A small, mostly polar helical surface is an awkward thing to bind. Its amides and charged groups are already well served by water, so a binder has to replace the hydrogen bonds it displaces while finding enough nonpolar surface to bury. That is the problem at this site on petrobactin biosynthesis protein AsbD from Bacillales, and the binder is a 124-residue nanobody.

The target sequence is: MSRAEIMNIIYNILKNQIELSTITSFHEDARLNEDLYMDSVMILELILYLELNLGIDVPDEALIPTDFSTIGKLADFIERQQKQPLAEGLND

The starting nanobody is: ELQLVESGGGLVQAGGSLTVSCAASGRTISNNAMGWSRQAPGKERELVAGILDDGFALYADSVKGRFTISRDNAKNTLYLQMNSLKPEDTAMYYCAATREGRIDFWALSAYWYWGQGTQVTVSG

Predicted complex (target, then binder):
């Protein structure tokens, strides 16, 4: 998947599943907490929807706050997951 | 029936800027995702920019930071501002629209309505 496809998926989850009221502030540099006003429950919900929609597995130790601080860093994380052999969800 | 007509293409020197426009007619574009694609000689058509009805926009990596997509729903018009143009930006540029209500807009297959294109040529 291209980065633009990943961004489209994140946007769709936030708009349609989470129904984020701050969705008009969505952009690559938007901070999940400070700019989009997402609390920890909403951020966890976003990660769970991403796991379901993309068939990826995000282990607890990979939940590093800096990797999920902005939309762009979340997209970076997803791109790194795609470079792994097969998307079988094996947690290494 | 939604019809799309591009204009504003032309010859421009490398490093220059150009705005292409897309006039929509027959129906309003207020509920459509809109996009610009391009096709250079000998290459496959590629999406360069897309924009939702609420203003959320995405760009191909090759044009990010240089191109800006915008829409004016009152004028039923889509724009692409192209800055810092390079010879590799030379292509036929096509305006496109999804069917109404679509938000999965970053795929060529999402686009149902297409214009005939406007040529942009960037000389070095």
């Amino acid at each position: 998947m291209s980065r633009a496809e990943i961004m489209n998926i994140i946007y769709n989850i936030l708009k349609n599943q989470i129904e984020l009221s701050t969705i008009t502030s969505f952009h690559e540099d938007a901070r999940l907490n400070e700019d989009l006003y997402m609390d920890s429950v909403m951020i966890l919900e976003l990660i769970l929807y991403l796991e379901l929609n993309l068939g990826i597995d995000v282990p607890d130790e990979a939940l590093i706050p800096t990797d999920f601080s902005t939309i762009g860093k979340l997209a970076d994380f997803i791109e790194r997951q795609q470079k792994q052999p097969l998307a079988e969800g094996l947690n290494d | 029936e939604l019809q799309l007509v591009e204009s504003g293409g032309g010859l421009v020197q490398a490093g220059g800027s150009l705005t292409v426009s897309c006039a929509a007619s027959g129906r309003t574009i207020s509920n459509n995702a809109m996009g610009w694609s391009r096709q250079a000689p000998g290459k496959e058509r590629e999406l360069v920019a897309g924009i939702l009805d609420d203003g959320f926009a995405l760009y191909a990596d090759s044009v990010k930071g240089r191109f800006t997509i915008s829409r004016d729903n009152a004028k039923n018009t889509l724009y692409l501002q192209m800055n810092s143009l390079k010879p590799e930006d030379t292509a036929m540029y096509y305006c496109a629209a999804t069917r109404e209500g679509r938000i999965d807009f970053w795929a060529l297959s999402a686009y149902w309505y297409w214009g005939q294109g406007t040529q942009v040529t960037v000389s070095g």

Nothing here is measured in a lab: every structure and every outcome is computed. Numbering runs sequentially along each chain and follows no antibody scheme. Each variant is built on the best design so far, the parent, and compared with it. The first parent is the starting nanobody, which has no reliable predicted pose on the target.

The model estimates that D54E+F56W, both in CDR2, diminishes binding. One change lengthens an acidic side chain and the other enlarges an aromatic one. Neither parent nor variant docks convincingly, so there are no contacts to explain the drop, and the pair is discarded.

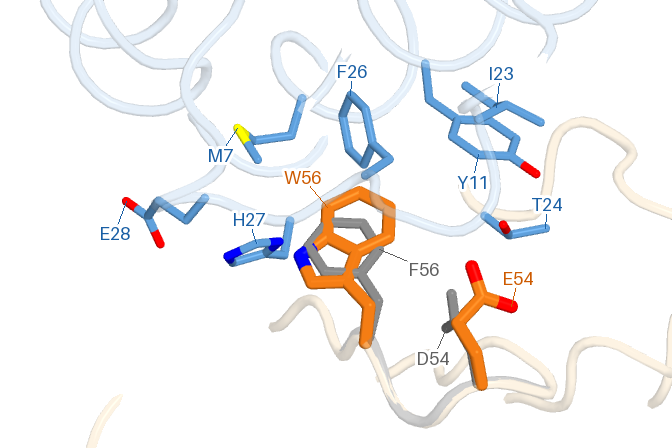
D54E+F56W near target M7, Y11, F26 and E28, with the old binder overlaid on the new pose, old side chains in gray, new ones in orange and target residues in blue. Each close-up shows one of several predicted models, with close polar atoms joined by dashes; the text counts only contacts that most of the models share.

For L52N+D104E, predicted affinity goes down. A CDR2 leucine becomes a polar amide, while a CDR3 acid grows by one carbon and keeps its charge. The placement is still uncertain, and the two effects cannot be separated.

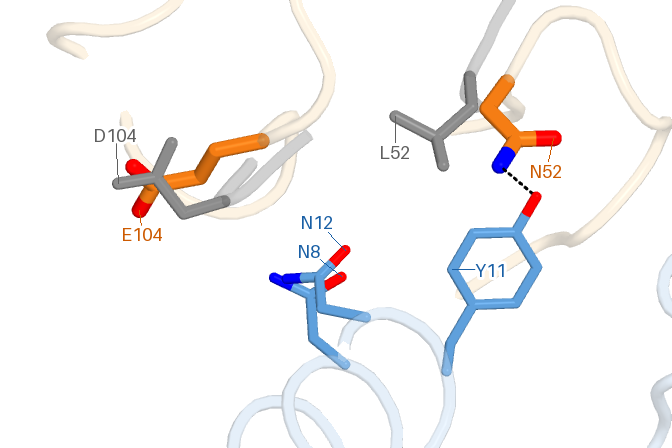
L52N+D104E with target N8, Y11 and N12.

Introduced into this binder, L58Y is a predicted setback for binding. It replaces a branched aliphatic side chain in CDR2 with a larger phenol. Without a trustworthy pose the cause stays open, and the starting design remains the parent.

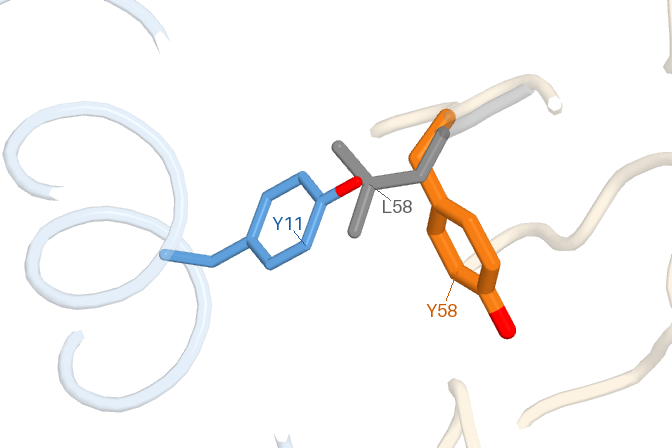
L58Y beside target Y11, with the old binder overlaid on the new pose.

By the model's estimate, D54Q+F56I weakens binding. CDR2 gives up a negative charge and an aromatic ring at once. Again no dependable interface emerges, so neither change can be singled out and neither is kept.

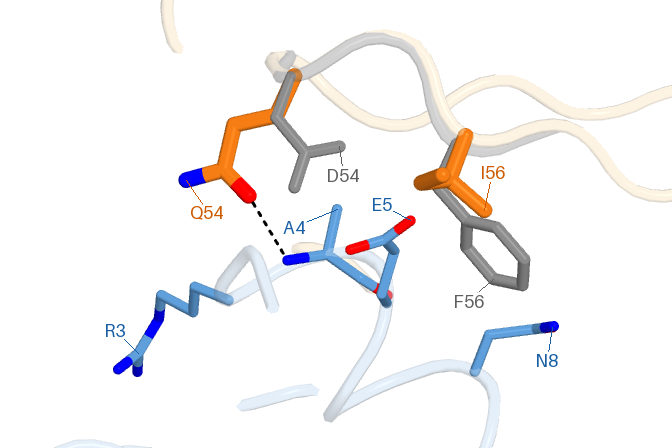
D54Q+F56I near target R3, A4, E5 and N8, with the old binder overlaid on the new pose.

With D104H+A107P, predicted affinity rises sharply. The nanobody now takes a defined pose, in which its H104 hydrogen-bonds to target N12 and its P107 just brushes target E5. Removing an acid near that glutamate may relieve repulsion, and proline may stiffen CDR3 in a useful shape. The credit belongs to the pair, and both changes go into the new parent.

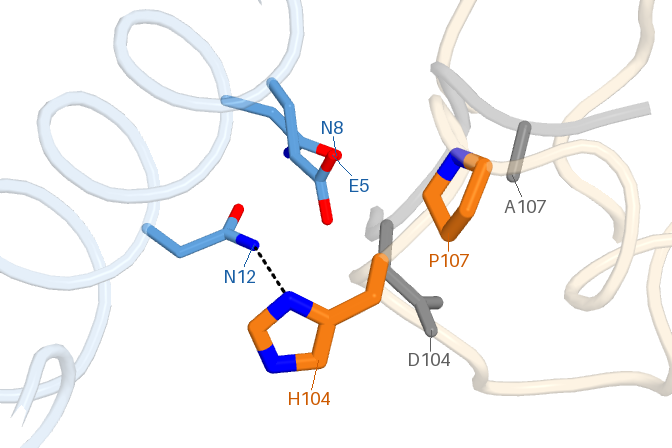
D104H+A107P with target E5, N8 and N12.

In this parent, F56V+P107Y is a major setback for predicted binding. Before the change, binder F56 lies against target Y11 and F26, and P107 grazes target E5; afterward the pose is unresolved. Valine may be too short to reach the aromatic patch, and tyrosine lacks proline's backbone constraint. Either could account for the loss.

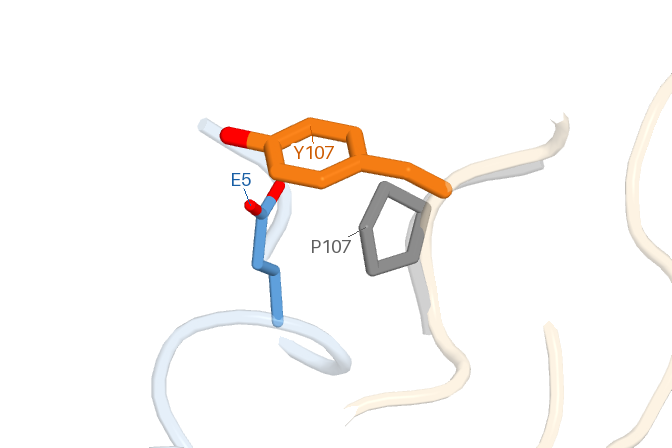
P107Y beside target E5, with the variant overlaid on the parent's pose.

The model estimates that I103K boosts binding. Binder I103 hydrogen-bonds through its backbone to target N8 and N12 and also rests against N12. Lysine keeps both bonds and loses the packing, so the contacts alone do not explain the gain. Plausibly a flexible, charged side chain suits these polar surroundings better than a hydrophobic one. K103 is carried forward.

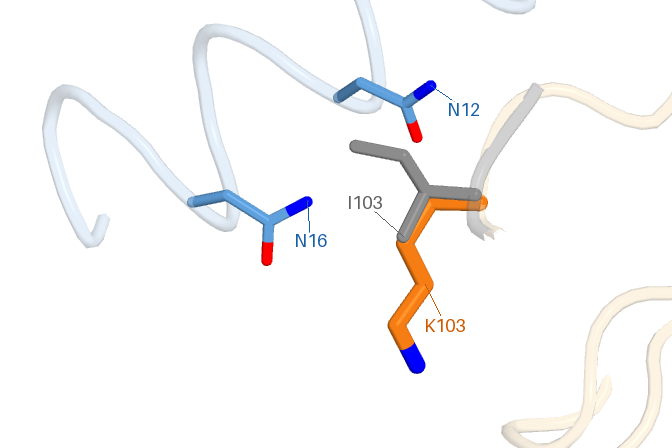
I103K with target N12 and N16.

For F56R, predicted affinity falls steeply. The binder's phenyl ring had been in contact with target Y11 and F26, and with arginine the model can no longer place the nanobody reliably. This single change suggests that the patch wants a nonpolar ring, for which a long, strongly hydrated cation is a poor substitute. F56 stays.

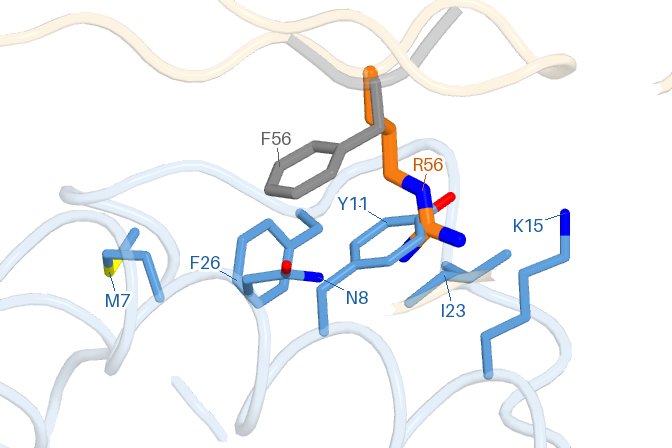
F56R among target M7, Y11, K15 and F26, with the variant overlaid on the parent's pose.

Introduced together, F105L+W106Y is a large predicted setback. In the parent, both residues make backbone hydrogen bonds to target N8. F105 also presses against that asparagine, while W106 covers target A4 and E5 and hydrogen-bonds to target S2. With both side chains made smaller no defined pose survives, though the pair does not tell us which matters more.

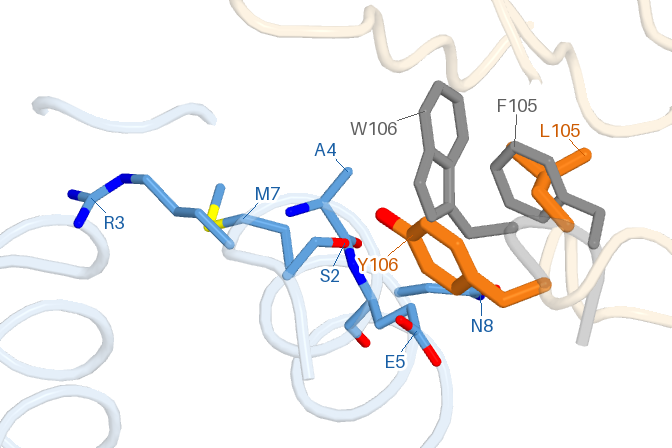
F105L+W106Y near target S2, A4, E5 and N8, with the variant overlaid on the parent's pose.

The model estimates that F105L alone greatly diminishes binding. The parent's packing and backbone bond at target N8 give way to an uncertain placement even with W106 intact. Leucine is still hydrophobic, so the size or flat shape of the ring probably matters, either against the target or in supporting CDR3. This change could account for the previous result by itself.

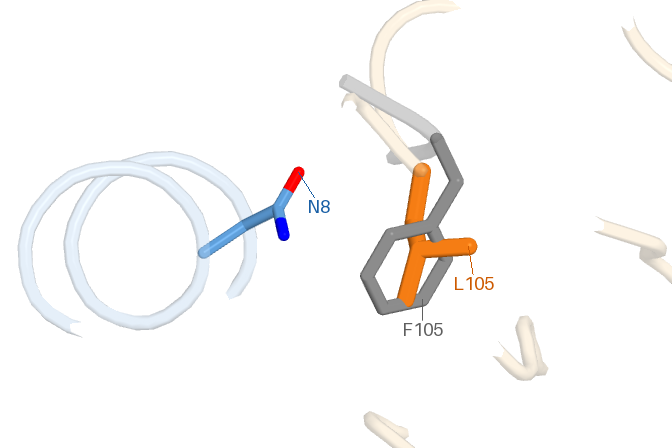
F105L beside target N8.

With K103L, predicted affinity goes down. The backbone bonds to target N8 and N12 are present before and after, so the difference does not show in the contacts. Both leucine and isoleucine now rank below lysine, which fits the idea that this position dislikes an aliphatic side chain. The parent keeps K103.

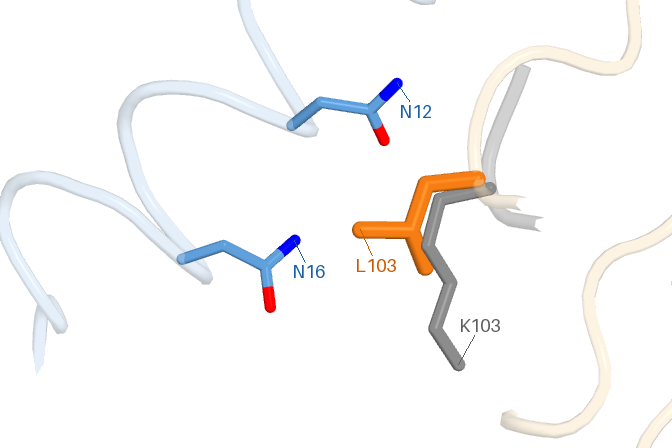
K103L with target N12 and N16.

Placed in the same parent, P107K is a severe setback for modelled binding. Proline makes only glancing contact with target E5, and lysine might seem to offer a salt bridge there, yet the pose becomes unreliable. The likelier role of proline is conformational: its ring restricts the backbone right next to F105 and W106.

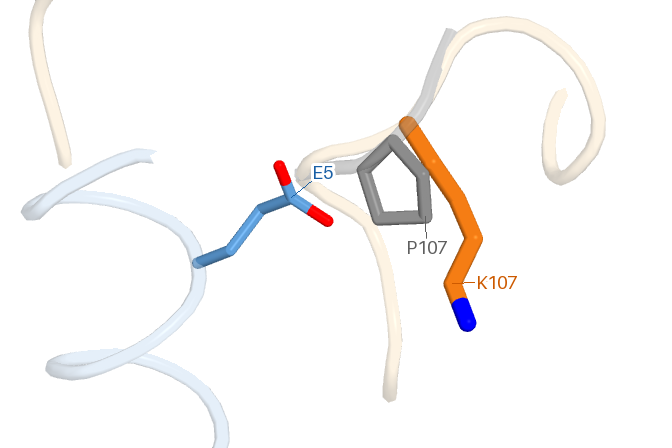
P107K beside target E5, with the variant overlaid on the parent's pose.

By the model's estimate, R102V strengthens binding. Neither arginine nor valine makes a lasting contact with the target, but their CDR3 neighbors gain some. H104 now hydrogen-bonds to target E5 and lies against it, and W106 adds packing with target N8. The effect looks indirect, perhaps because β-branched valine favors a loop shape that seats those residues better. V102 joins the parent.

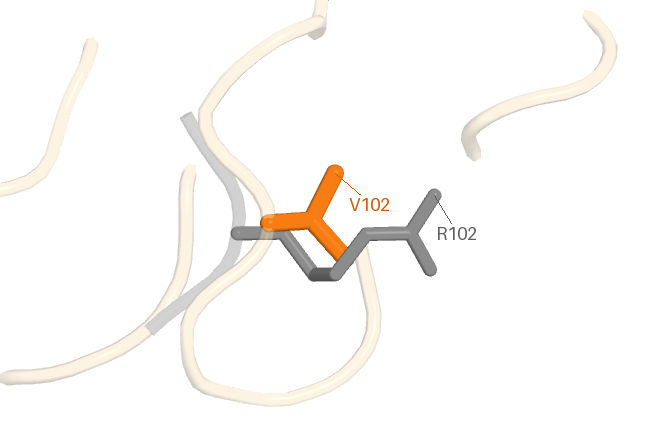
R102V, with no target residue close enough to be drawn.

For H104D+W106F, predicted affinity drops. Histidine's hydrogen bond to target E5 and its packing with target E5 and I9 are gone, and aspartate only skims target N8 and N12. Phenylalanine still covers target A4 and E5 and keeps the backbone bond to N8, but loses the N8 packing and the bond to target S2. An acid near E5 and the missing indole are both plausible costs. Neither change is kept.

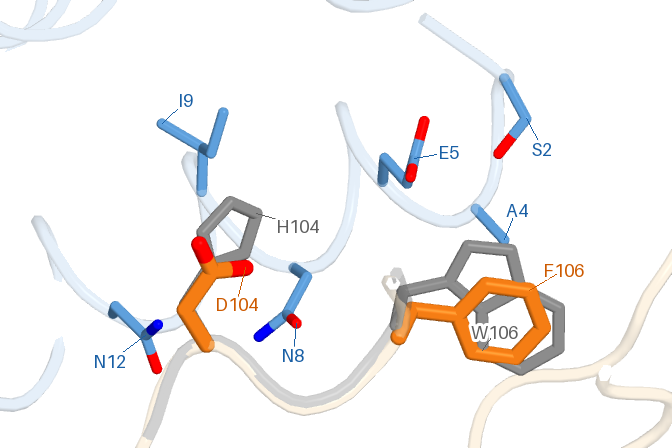
H104D+W106F with target S2, A4, E5, N8, I9 and N12.

Introduced into this binder, F56K+K103H is a large predicted setback. The parent has F56 against target Y11 and F26 and the K103 backbone bonded to target N8 and N12, whereas the variant has no settled pose. Lysine at 56 echoes the arginine result and is the natural suspect, although histidine at 103 may contribute.

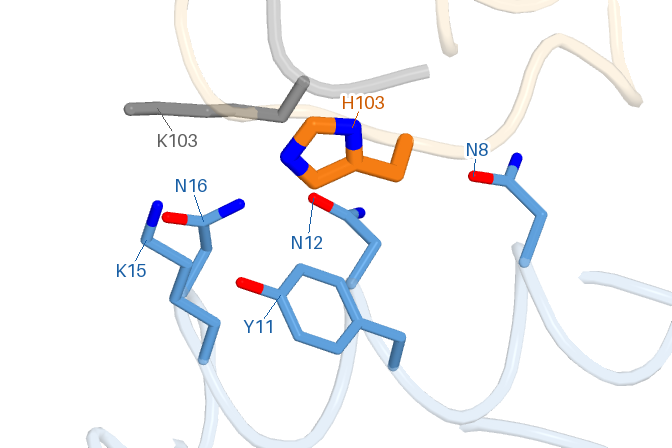
K103H with target N8, Y11, N12, K15 and N16.

The model estimates that H104L leaves binding about the same. Leucine gives up the contacts with target E5, keeps touching target I9 and settles against target N8 and N12. Elsewhere, binder K103 loses its backbone bond to N12 and W106 its packing with N8. The new packing appears to offset these losses, so histidine's hydrogen bond is probably dispensable. With no gain, the parent retains H104.

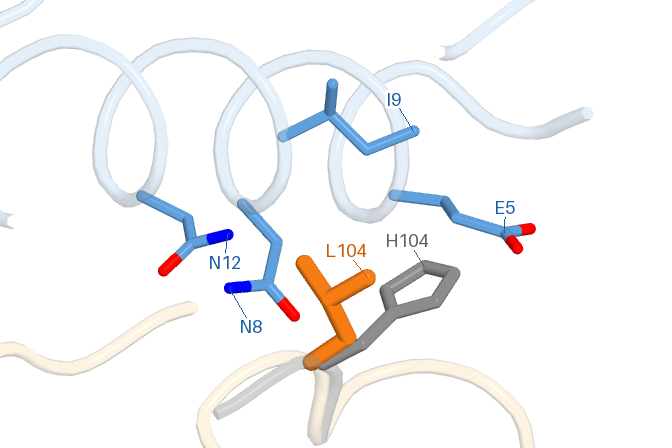
H104L with target E5, N8, I9 and N12.

With K103L+W106F, predicted affinity is far lower. The parent's backbone bonds to target N8 and N12, and the W106 contacts with target S2, A4 and E5, give way to an undefined pose. Each change has appeared in a weaker variant that still docked, so two separate costs may be adding up here.

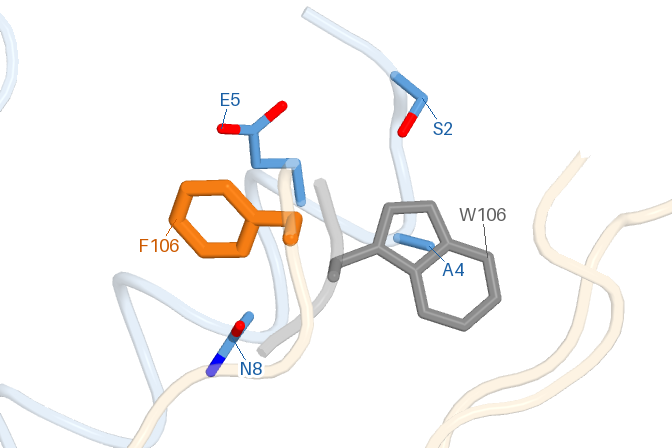
W106F near target S2, A4, E5 and N8, with the variant overlaid on the parent's pose.

In this parent, F105S is a major setback for predicted binding. Serine keeps the backbone bond to target N8 and even adds another hydrogen bond to it, but the ring's packing disappears. Binder K103 also loses its backbone bond to N8, and H104 loses its hold on target E5. Together with F105L, this suggests that the phenyl ring organizes the surrounding loop, a job that an extra hydrogen bond cannot do.

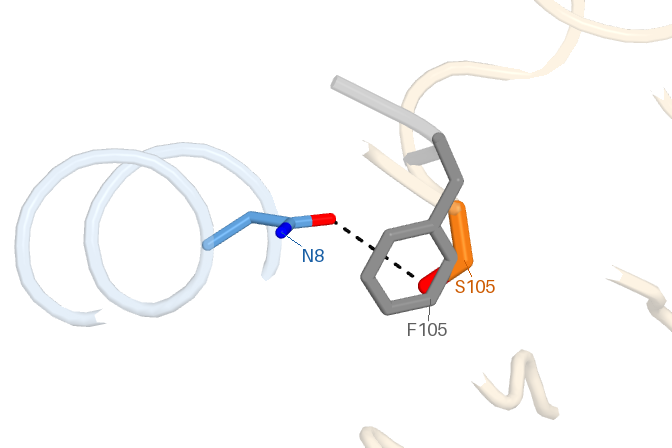
F105S beside target N8.

The model estimates that L58F+P107L greatly weakens binding. In the parent, L58 rests against target N8 and P107 against target E5; the variant cannot be placed with confidence. Losing proline fits the other substitutions at 107, but a bulkier residue at 58 could also crowd the interface. Both changes are dropped.

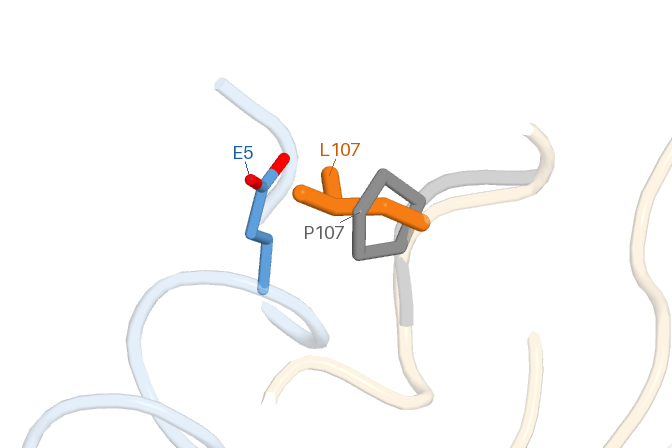
P107L beside target E5, with the variant overlaid on the parent's pose.

The best design overall is the start plus R102V+I103K+D104H+A107P. It ranks far above the start in predicted binding, and its interface is modelled with confidence.

Its sequence is: ELQLVESGGGLVQAGGSLTVSCAASGRTISNNAMGWSRQAPGKERELVAGILDDGFALYADSVKGRFTISRDNAKNTLYLQMNSLKPEDTAMYYCAATREGVKHFWPLSAYWYWGQGTQVTVSG

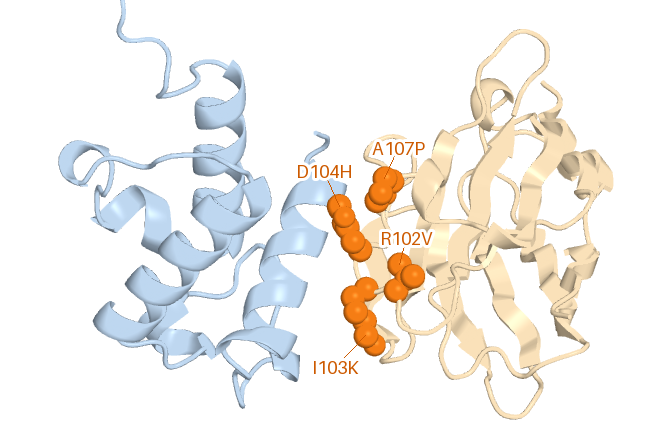
The whole final complex, with the target in pale blue, the binder in pale orange and the side chains that differ from the start as orange spheres.

What the predictions favor on this target is a CDR3 that meets the helix's asparagines with its backbone. Binder positions 103, 105 and 106 all hydrogen-bond to target N8 this way, and 103 also reaches target N12. Around those bonds, the preferred side chains are phenylalanine at 105, proline at 107, valine over arginine at 102, and lysine over isoleucine or leucine at 103. Position 104 accepts histidine or leucine. Tryptophan at 106 spans target S2, A4, E5 and N8 and looks worth keeping, though it is never changed alone.

CDR2 covers the target's aromatic patch, where the predictions favor F56 against target Y11 and F26. In the final model, binder L52 and D54 also contact target Y11, and L58 leans on target N8. Salt bridges join binder D54 to target K15 and framework K64 to target E28, although no variant isolates their worth.

The changes to avoid, by these predictions, are a positive charge at 56, a smaller nonaromatic residue at 105, an aliphatic residue at 103 and loss of the proline at 107. On the weaker evidence of paired changes, an acid at 104 is also disfavored.